# Reading a Helical Surface: Antibody Edits Against a DUF86 Protein

The surface to be covered is a face built almost entirely from helices, on a bacterial DUF86 domain-containing protein. It is crowded with charge: arginines and lysines sit beside glutamates and aspartates, with small patches of greasy side chain between them. A binder here has to satisfy the charges and still find something nonpolar to press against.

The binder is an antibody Fv, with a heavy chain (HC) and a light chain (LC). Every structure and every effect on binding below is computed, taken from a structure prediction model's view of the interface; nothing has been measured.

Target sequence: MPIKKQVVQEKLVKIRNMMDRIENMDFTEEEFGEDLDIQDLLVFRLEQATEAAIDIATHIISAKKLPRPENLKGLFEVLGEGKILTGETAEAMIKAVGFRNIAVHEYDDVKFDIKRVYGDYKDDVRDLKRFCAEVVEILEKE

Starting binder: VH: EVQLVESGGGLVQPGGSLRLSCAASGYTIGGYLMHWVRQAPGKGLEWIGGIYASNGGAIFSPKFKGRFTISADTSKNTAYLQMNSLRAEDTAVYYCARDRGLFILEYWGQGTLVTVSS VL: DIQMTQSPSSLSASVGDRVTITCRASSSIFDSFLHWYQQKPGKAPKLLIYSASKLYSGVPSRFSGSRSGTDFTLTISSLQPEDFATYYCQQGESGVTFGQGTKVEIK

A model of the two together, with the target as the first chain:
Amino acid sequence: MPIKKQVVQEKLVKIRNMMDRIENMDFTEEEFGEDLDIQDLLVFRLEQATEAAIDIATHIISAKKLPRPENLKGLFEVLGEGKILTGETAEAMIKAVGFRNIAVHEYDDVKFDIKRVYGDYKDDVRDLKRFCAEVVEILEKE
Amino acid sequence: EVQLVESGGGLVQPGGSLRLSCAASGYTIGGYLMHWVRQAPGKGLEWIGGIYASNGGAIFSPKFKGRFTISADTSKNTAYLQMNSLRAEDTAVYYCARDRGLFILEYWGQGTLVTVSS
Amino acid sequence: DIQMTQSPSSLSASVGDRVTITCRASSSIFDSFLHWYQQKPGKAPKLLIYSASKLYSGVPSRFSGSRSGTDFTLTISSLQPEDFATYYCQQGESGVTFGQGTKVEIK
Repeated sequence: MPIKKQVVQEKLVKIRNMMDRIENMDFTEEEFGEDLDIQDLLVFRLEQATEAAIDIATHIISAKKLPRPENLKGLFEVLGEGKILTGETAEAMIKAVGFRNIAVHEYDDVKFDIKRVYGDYKDDVRDLKRFCAEVVEILEKE
Repeated sequence: EVQLVESGGGLVQPGGSLRLSCAASGYTIGGYLMHWVRQAPGKGLEWIGGIYASNGGAIFSPKFKGRFTISADTSKNTAYLQMNSLRAEDTAVYYCARDRGLFILEYWGQGTLVTVSS
Repeated sequence: DIQMTQSPSSLSASVGDRVTITCRASSSIFDSFLHWYQQKPGKAPKLLIYSASKLYSGVPSRFSGSRSGTDFTLTISSLQPEDFATYYCQQGESGVTFGQGTKVEIK
């Protein structure tokens, strides 16, 4: 019934760990474009952080008995509409789910745009940190 | 009651090594990020790095990457700072601190003094 | 790398004075990741303000934090004898960076 703070905190730790590890990676744009291991590691860490964020959103929706969405993007739509997350953060997380879906299903596909990953990842990390901050505020109110 | 107690400081010669311990009580370290921060005499606070004890993942200030390592032993509820190739400028009080989340350093130990001198 | 520039580096004030300390970030950071600490000689730092403006439990209400753009401000509305200390700001958005500290001394 109430939010299980321990469960959410474990997921928050995972998100922050992945994001901090991304920030500790040291590469130029050229190195990123040429090194498949760097590409794989960055994508993996973003995906793992998004998975943990999905788990948090799922838990909050269940604990607060909010409407069950049709898909993973709907998790963040529900939280944004319920004003549990800010609109800016909800929108950013919907984008993160979109990236995660492509990464899981199409990573080696010609359509997967690794150059867009390089262009976006610093903003993606910052958005995930904002999500974590808003979740911590939710836990403090409970 | 959350408590952090640093130990292992002392006098060491330049080029030497030293391992500091941060023993935690009142909580289990695996669920929290643990930071190391130092302060040279009469100087400000300087972050060294931290560890996610649940998986052993460490992060570092760029200044300290390579010379210092951070580890944890969850069975002893203790984090460690291994310092190698010590120099006079590493003379400082070394603190451990527990992260509340958002890199808020909520609980601090009392500090342990490391003196690097011939 | 986000640098935190604190000003002034020291100040002298009398009991009852209003004191302001400014911390400027080299790039925009979220309020959630800006924190303030008090440190007395020979002691570990103590958390005062977290997330720019939130007062930590047990901290007197004469302490407050605010923000304007990339400038964060710690204010002590009426300085007390126990407030003579060094104050640090700290960002936690990208690693951890402390300001260089502001020493508040008795006039």

Residues are numbered sequentially along each chain as shown, not by an antibody scheme. The target's contact surface comes from two stretches, roughly Gln6 to Asp26 and Arg126 to Glu140. In the starting model, HC reaches the first stretch through Tyr52 and Ile59 in CDR-H2, and both stretches through CDR-H3. LC works mainly on the second, with Phe30, Phe33, Lys54 and Glu93, while the backbone of Gly92 hydrogen-bonds to target Arg16.

Each round makes one edit, or several together, on the working design, which is the best design so far.

## Round 1: LC Phe30 to Met

LC Phe30 sits in CDR-L1 and packs on target Arg126 and Arg130. The edit swaps a rigid aromatic ring for a flexible, unbranched side chain that is still nonpolar.

Phe30 to Met is likely an improvement, and a large one. Met30 keeps both arginine contacts and adds packing on target Lys129. A flexible side chain can probably settle more easily along the long aliphatic parts of these basic residues. The working design now carries Met30.

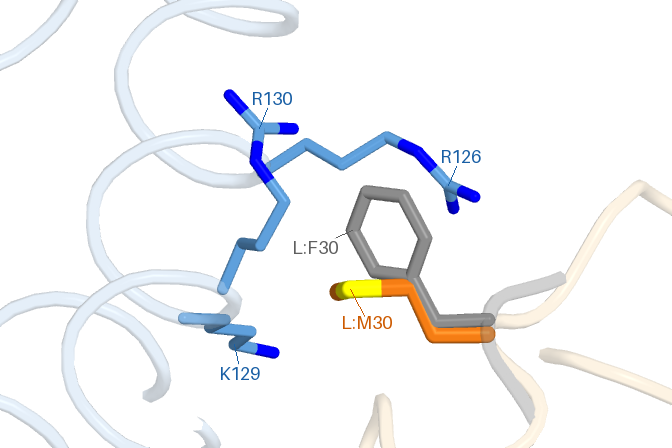
Close-up of LC Phe30 to Met, with the old side chain in gray, the new one in orange, and target residues Arg126, Lys129 and Arg130 in blue. Only one of the repeated predictions is pictured each time, with dashes for its possible hydrogen bonds; some don't hold up in repeat predictions, and the text doesn't count them.

## Round 2: HC Arg100 to Asn

HC Arg100, in CDR-H3, forms a salt bridge with target Glu140. Asparagine is shorter and uncharged, so it cannot replace that bridge.

With Arg100 to Asn in place, the binder is predicted to bind the target about as before. The backbone of Asn100 now hydrogen-bonds to target Gln9, and LC Tyr50 packs on Glu140. These new contacts may offset the lost salt bridge. The working design keeps Arg100.

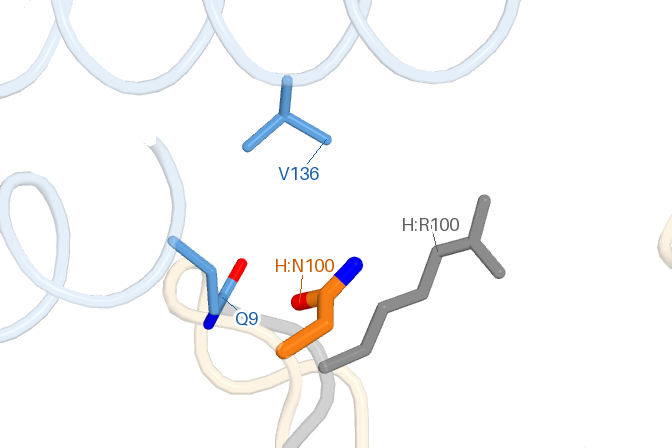
Close-up of HC Arg100 to Asn, the old binder laid onto the new pose, with target residues Gln9 and Val136.

## Round 3: LC Glu93 to Asn

LC Glu93, in CDR-L3, does two jobs. Its side chain forms a salt bridge with target Arg126, and its backbone hydrogen-bonds to Arg16 and Lys129. The edit removes the charge and shortens the side chain.

Relative to the working design, Glu93 to Asn is predicted to make the interaction with the target weaker. Only the backbone bond to Lys129 remains, and LC Met30 loses its packing on Arg126. A neutral asparagine cannot form the salt bridge, and the missing backbone bond to Arg16 probably adds to the cost. Glu93 stays.

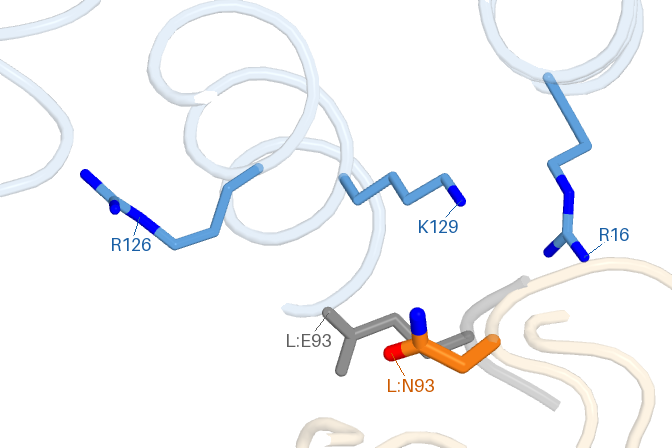
Close-up of LC Glu93 to Asn, with target residues Arg16, Arg126 and Lys129.

## Round 4: LC Lys54 to Tyr

LC Lys54, in CDR-L2, forms a salt bridge with target Glu137. Tyrosine brings a ring and a hydroxyl group, but no positive charge.

With Lys54 to Tyr, the binder may well bind the target less avidly, by the model's estimate. Tyr54 still reaches Glu137 through a hydrogen bond. The likely reason for the loss is charge: an acidic partner usually gains more from a lysine than from a neutral hydroxyl. Lys54 stays.

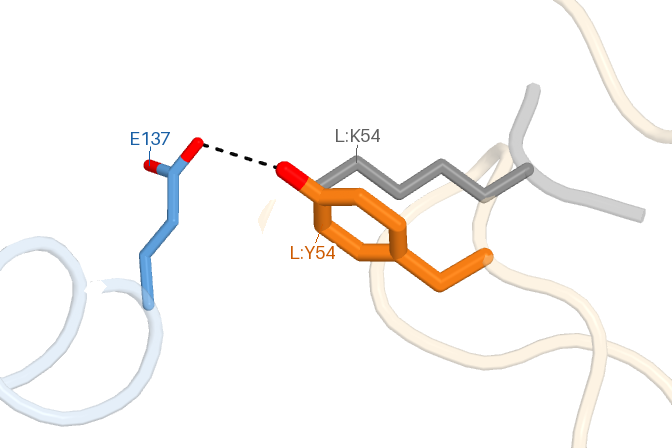
Close-up of LC Lys54 to Tyr, with target residue Glu137.

## Round 5: LC Lys54 to Asn, Gly92 to Gln and Ser94 to Phe

Three LC edits arrive together. Lys54 holds its salt bridge with target Glu137, the backbone of Gly92 hydrogen-bonds to Arg16, and Ser94, also in CDR-L3, hydrogen-bonds to Glu23.

The thing to know about this trio is that it is predicted to weaken the interaction with the target, and by a wide margin. The model cannot place any of the three new residues with confidence, so there are no new contacts to interpret. Losing the lysine's charge and crowding CDR-L3 could both contribute, but the round does not separate them. None of the three is carried forward.

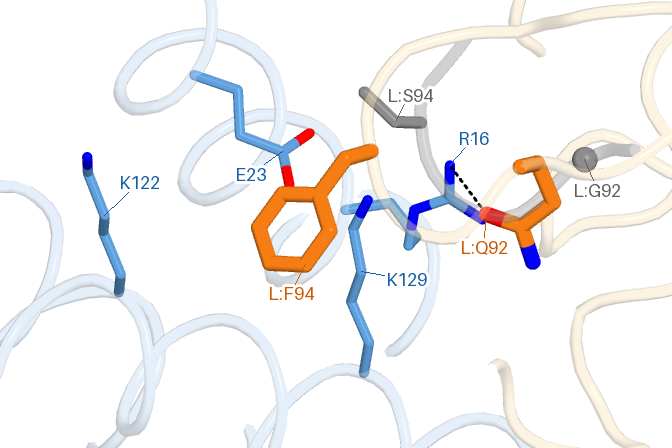
Close-up of LC Ser94 to Phe and Gly92 to Gln, with target residues Arg16, Glu23, Lys122 and Lys129.

## Round 6: HC Tyr52 to Glu, Ile59 to Leu and Arg100 to Thr

This round changes three HC residues. Tyr52 packs on target Glu10 and Val13, Ile59 packs on Asp20, and Arg100 holds the salt bridge with Glu140.

Bearing these three substitutions, the binder is predicted to bind the target less strongly. Glu52 still packs on Val13 but sits close to Glu10, which has the same charge. Leu59 moves its packing to Asn17, and Thr100 makes only slight contact with Gln9 and Val136. HC Leu33 gains packing on Val13. Repulsion between the two glutamates is a plausible cost, though no single edit can be blamed. The working design is unchanged.

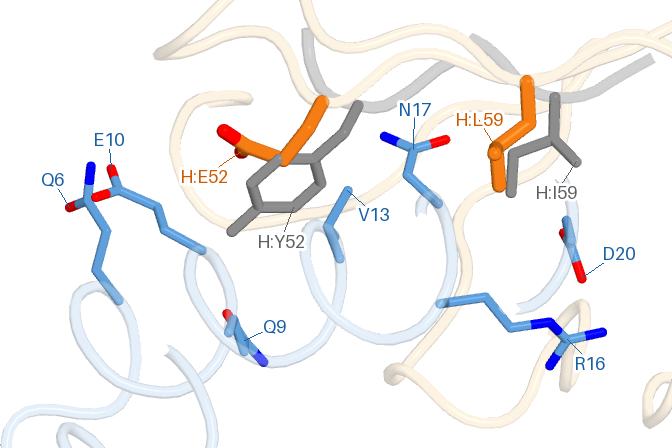
Close-up of HC Tyr52 to Glu and Ile59 to Leu, with target residues including Glu10, Val13, Asn17 and Asp20.

## Round 7: HC Tyr52 to Pro

Position 52 in CDR-H2 is now edited alone. Tyr52 packs on target Glu10 and Val13, and proline is much smaller, nonpolar and without a ring hydroxyl.

Tyr52 to Pro is likely a wash. Pro52 keeps the packing on Val13 and gives up Glu10. A nonpolar contact with Val13 may be most of what this position supplies here. Tyr52 stays.

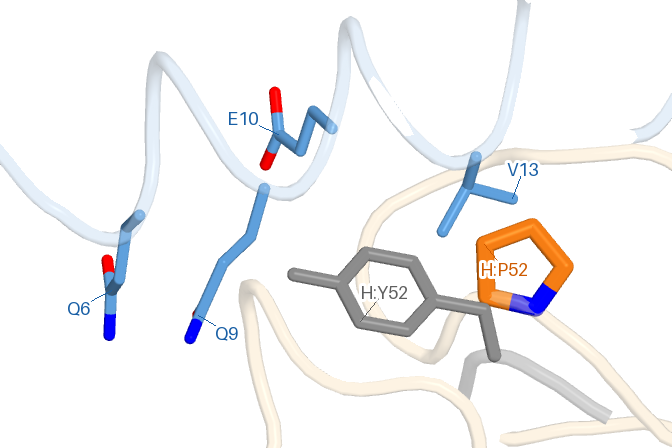
Close-up of HC Tyr52 to Pro, with target residues Gln6, Gln9, Glu10 and Val13.

## Round 8: HC Leu102 to Phe

HC Leu102, in CDR-H3, packs on target Ala133 and Val136, one of the greasy patches. Phenylalanine is also nonpolar, but larger and flat.

With Leu102 to Phe, the binder is predicted to bind the target far less readily. Phe102 still packs on Val136 but trades Ala133 for Cys132. The ring is probably too bulky for a spot that suits leucine, although the contacts alone do not explain so large a drop. Leu102 stays.

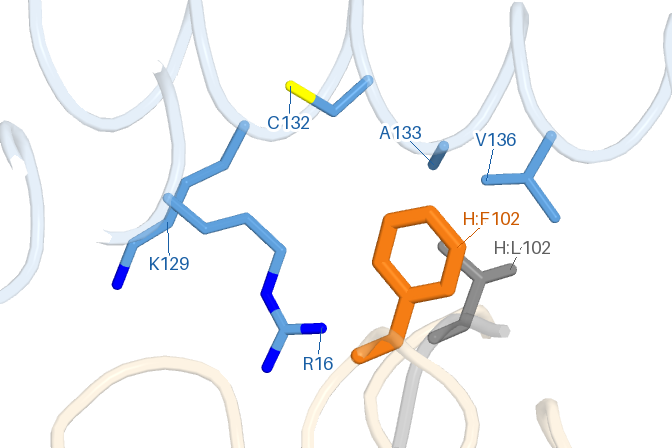
Close-up of HC Leu102 to Phe, with target residues Arg16, Lys129, Cys132, Ala133 and Val136.

## Round 9: LC Val96 to Thr

LC Val96 lies in CDR-L3 but has no steady contact with the target. Threonine has nearly the same shape, with a hydroxyl in place of a methyl group.

Relative to the working design, Val96 to Thr is predicted to make the interaction with the target stronger. Thr96 does not touch the target steadily either, so the contacts offer no explanation. An indirect effect within the binder is possible, but nothing here shows one. Thr96 joins the working design.

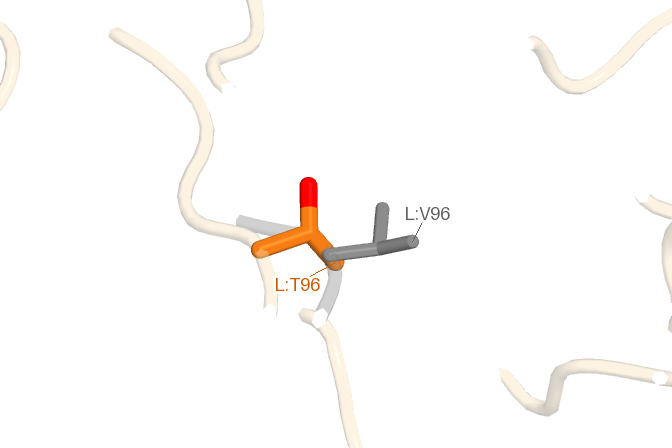
Close-up of LC Val96 to Thr, where no target residue is close enough to be drawn.

## Round 10: LC Phe33 to Val

LC Phe33, in CDR-L1, packs on target Lys129 and Ala133. Valine is nonpolar too, but much smaller.

With Phe33 to Val, the binder may well bind the target less avidly, according to the model. Val33 makes only a glancing contact with Arg16. HC gains some contacts: Tyr32 hydrogen-bonds to Gln6, Leu33 packs on Asn17, and Tyr52 packs on Lys14. They do not appear to make up for the lost aromatic bulk over Lys129 and Ala133. Phe33 stays.

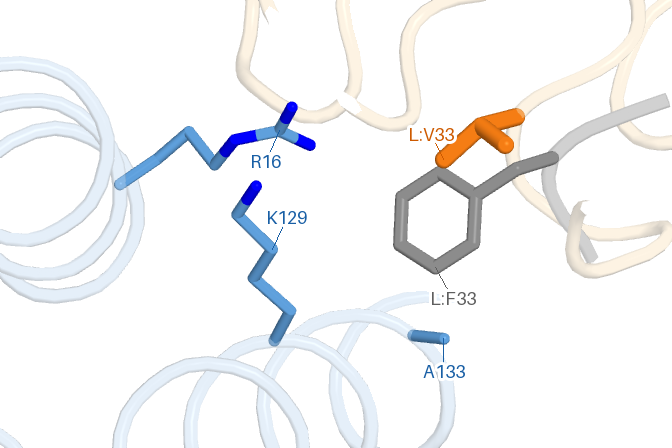
Close-up of LC Phe33 to Val, with target residues Arg16, Lys129 and Ala133.

## Round 11: HC Gly101 to Val

HC Gly101 sits in CDR-H3 between Arg100 and Leu102 and has no steady contact with the target. The edit gives it a compact, nonpolar side chain.

The thing to know about Gly101 to Val is that it is predicted to strengthen the interaction with the target. Val101 packs on target Leu12 and Val13, and its backbone hydrogen-bonds to Arg16. HC Ile59 and Phe60 also pick up contacts with Asn24, while Arg100 loses its salt bridge with Glu140. Filling a nonpolar patch that glycine left uncovered probably outweighs that loss. Val101 joins the working design.

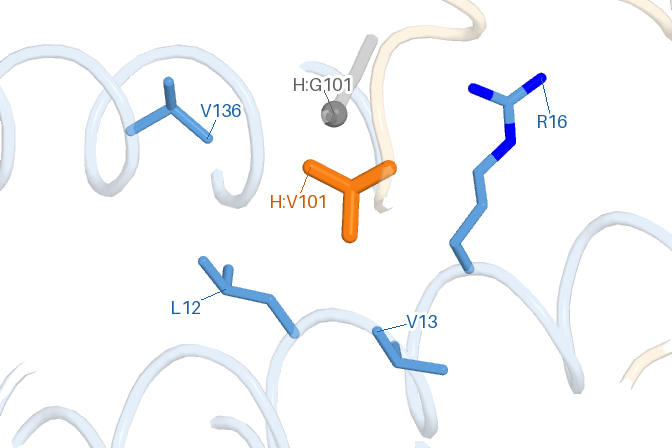
Close-up of HC Gly101 to Val, with target residues Leu12, Val13, Arg16 and Val136.

## Round 12: HC Tyr52 to Leu

In the current model, HC Tyr52 packs on target Val13, Asn17 and Asp20, and also hydrogen-bonds to Asp20. Leucine can pack but has no hydroxyl.

Bearing the Tyr52 to Leu substitution, the binder is predicted to bind the target less strongly. Leu52 packs on Glu10 and Val13, and the whole pose shifts. HC Ile59 leaves Asp20 and Asn24 for Asn17, and Phe60 loses its backbone bond to Asn24. HC Leu33 gains Val13, and Asp99 gains a hydrogen bond to Gln9. Losing the polar link to Asp20 is one likely cost. Tyr52 stays.

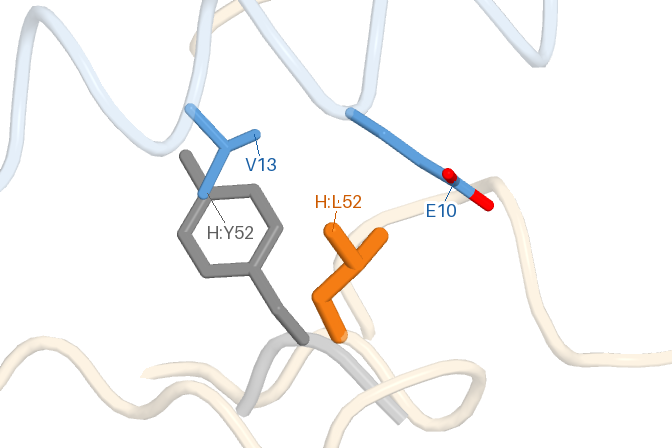
Close-up of HC Tyr52 to Leu, the old binder laid onto the new pose, with target residues Glu10 and Val13.

## Round 13: HC Tyr52 to Leu, HC Arg100 to Asn and LC Glu93 to Leu

Tyr52 to Leu returns with two partners. Tyr52 has the contacts just described. Arg100 now hydrogen-bonds to target Gln6 and packs on Gln9. LC Glu93 has its salt bridge with Arg126 and its backbone bonds to Arg16 and Lys129.

This combination is likely an improvement. Leu52 packs on Val13 and Asn17, and Asn100 scarcely meets Val136. Leu93 gives up the salt bridge but keeps both backbone bonds and packs on Lys129. HC Tyr32 gains Gln9, and HC Leu33 gains Val13 and Arg16, while LC Met30 loses Lys129. Extra nonpolar packing may explain the gain, but the credit belongs to the set, especially as Leu52 alone is predicted to hurt. All three edits join the working design.

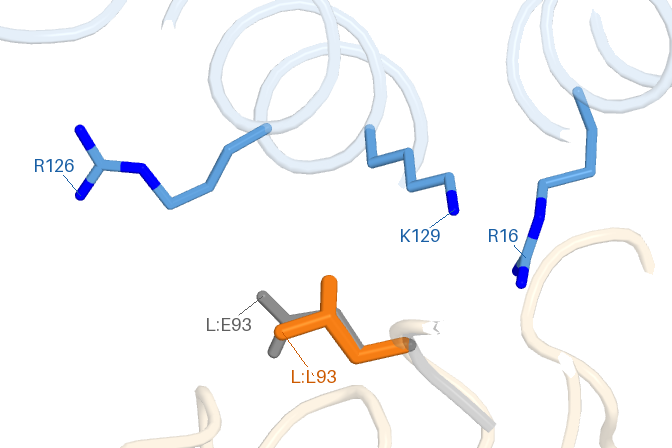
Close-up of LC Glu93 to Leu, with target residues Arg16, Arg126 and Lys129.

## Round 14: HC Gly31 to Ser

HC Gly31, in CDR-H1, just grazes target Glu10 and Val13. Serine adds a small hydroxyl group.

With Gly31 to Ser, the binder is predicted to bind the target much as before. Ser31 hydrogen-bonds to Gln6 and Glu10. Such bonds may largely replace ones these polar groups would otherwise make with water, leaving little net gain. Gly31 stays.

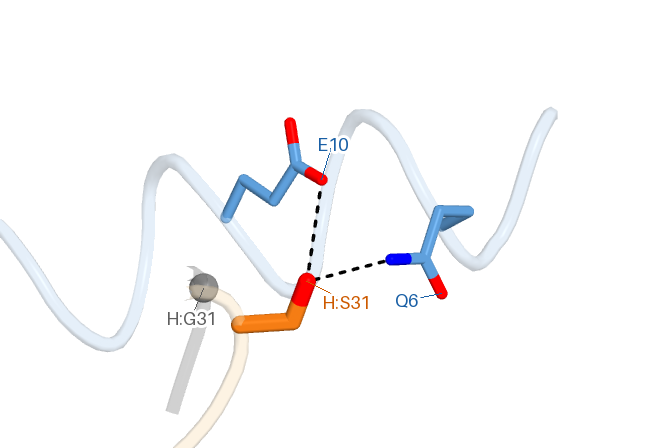
Close-up of HC Gly31 to Ser, with target residues Gln6 and Glu10.

## Round 15: LC Gly92 to Phe

LC Gly92 meets the target through its backbone, which hydrogen-bonds to Arg16. The edit puts a large ring on a residue that had no side chain.

Relative to the working design, Gly92 to Phe is predicted to make the interaction with the target much weaker. Phe92 packs on Arg16, but the backbone bond is gone and the pose shifts. HC Tyr32, Leu33 and Leu52 lose contacts with Gln9, Arg16 and Val13 respectively, and the few new HC contacts do not seem to compensate. The ring is probably too large for this close approach. Gly92 stays.

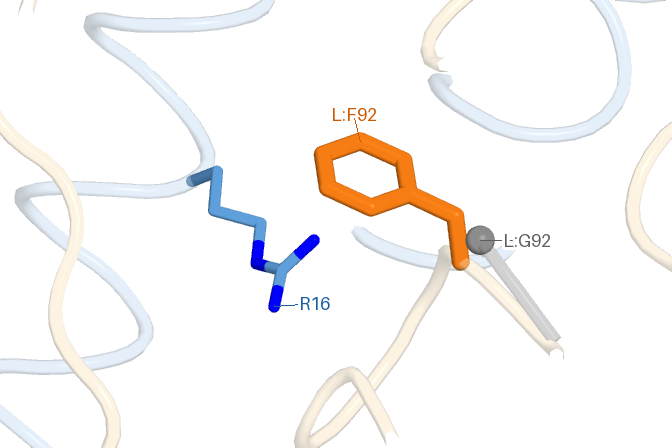
Close-up of LC Gly92 to Phe, the old binder laid onto the new pose, with target residue Arg16.

## Round 16: LC Leu93 to Gly

LC Leu93 packs on target Lys129, and its backbone hydrogen-bonds to Arg16 and Lys129. Glycine removes the side chain entirely.

With Leu93 to Gly, the binder may well bind the target far less avidly, the model suggests. Only the backbone bond to Lys129 survives, and LC Phe33 loses its packing on Ala133. The missing nonpolar side chain is a likely cause, along with the lost bond to Arg16. Leu93 stays.

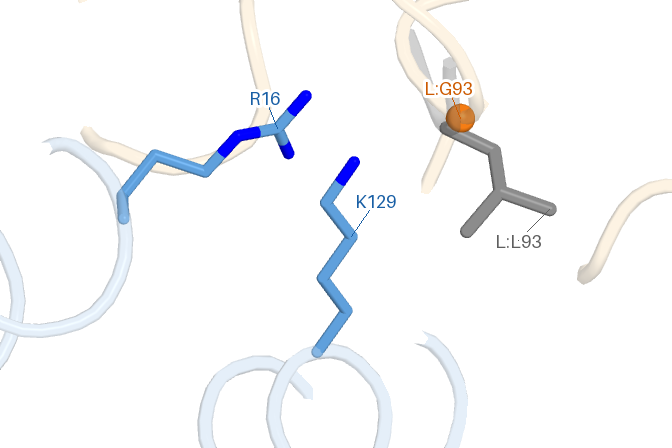
Close-up of LC Leu93 to Gly, with target residues Arg16 and Lys129.

## The design that comes out on top

The best design is the one formed in Round 13. It carries Leu52, Asn100 and Val101 in HC, and Met30, Leu93 and Thr96 in LC. It is predicted to bind far better than the starting binder, and the model is confident in its interface.

Final binder: VH: EVQLVESGGGLVQPGGSLRLSCAASGYTIGGYLMHWVRQAPGKGLEWIGGILASNGGAIFSPKFKGRFTISADTSKNTAYLQMNSLRAEDTAVYYCARDNVLFILEYWGQGTLVTVSS VL: DIQMTQSPSSLSASVGDRVTITCRASSSIMDSFLHWYQQKPGKAPKLLIYSASKLYSGVPSRFSGSRSGTDFTLTISSLQPEDFATYYCQQGLSGTTFGQGTKVEIK

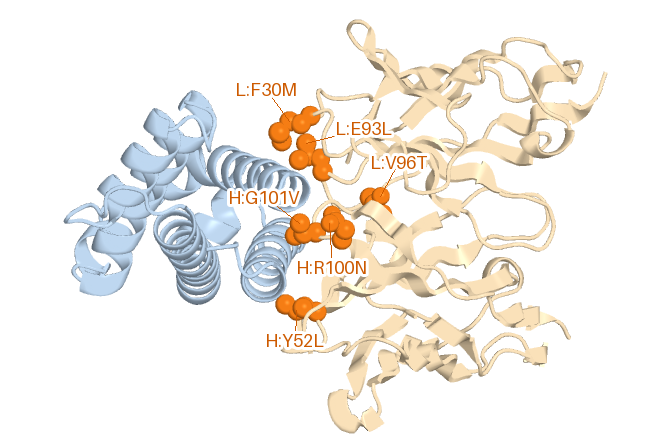
The whole final complex, with the target in pale blue, the binder in pale orange, and the side chains that differ from the start as orange spheres.

## What this target wants from a binder

The predictions favor nonpolar side chains of the right size between the charges. In CDR-H3, Val101 covers target Leu12 and Val13, and Leu102 covers Ala133 and Val136; phenylalanine at 102 looks too large. In CDR-L1, a flexible methionine at 30 suits the basic residues around Arg126 and Arg130, while position 33 calls for a full aromatic ring over Lys129 and Ala133.

Charge matters most clearly at LC Lys54, which faces Glu137 and, in the final model, Glu140. Keep the lysine: tyrosine is predicted to be worse even with a hydrogen bond. By contrast, the salt bridges from HC Arg100 and LC Glu93 appear dispensable in the right context.

CDR-L3 needs a close backbone approach to Arg16. Gly92 should stay small. At 93, glutamate and leucine both keep that backbone bond, while asparagine and glycine lose it and are predicted to be worse.

HC position 52 depends on its surroundings. Tyrosine and proline come out level in one background, and leucine helps only alongside other edits. A glutamate there, near target Glu10, is best avoided, though it was tested only in company. Finally, Thr96 is a reminder that a predicted gain can come without any visible contact, and that it should be reported that way.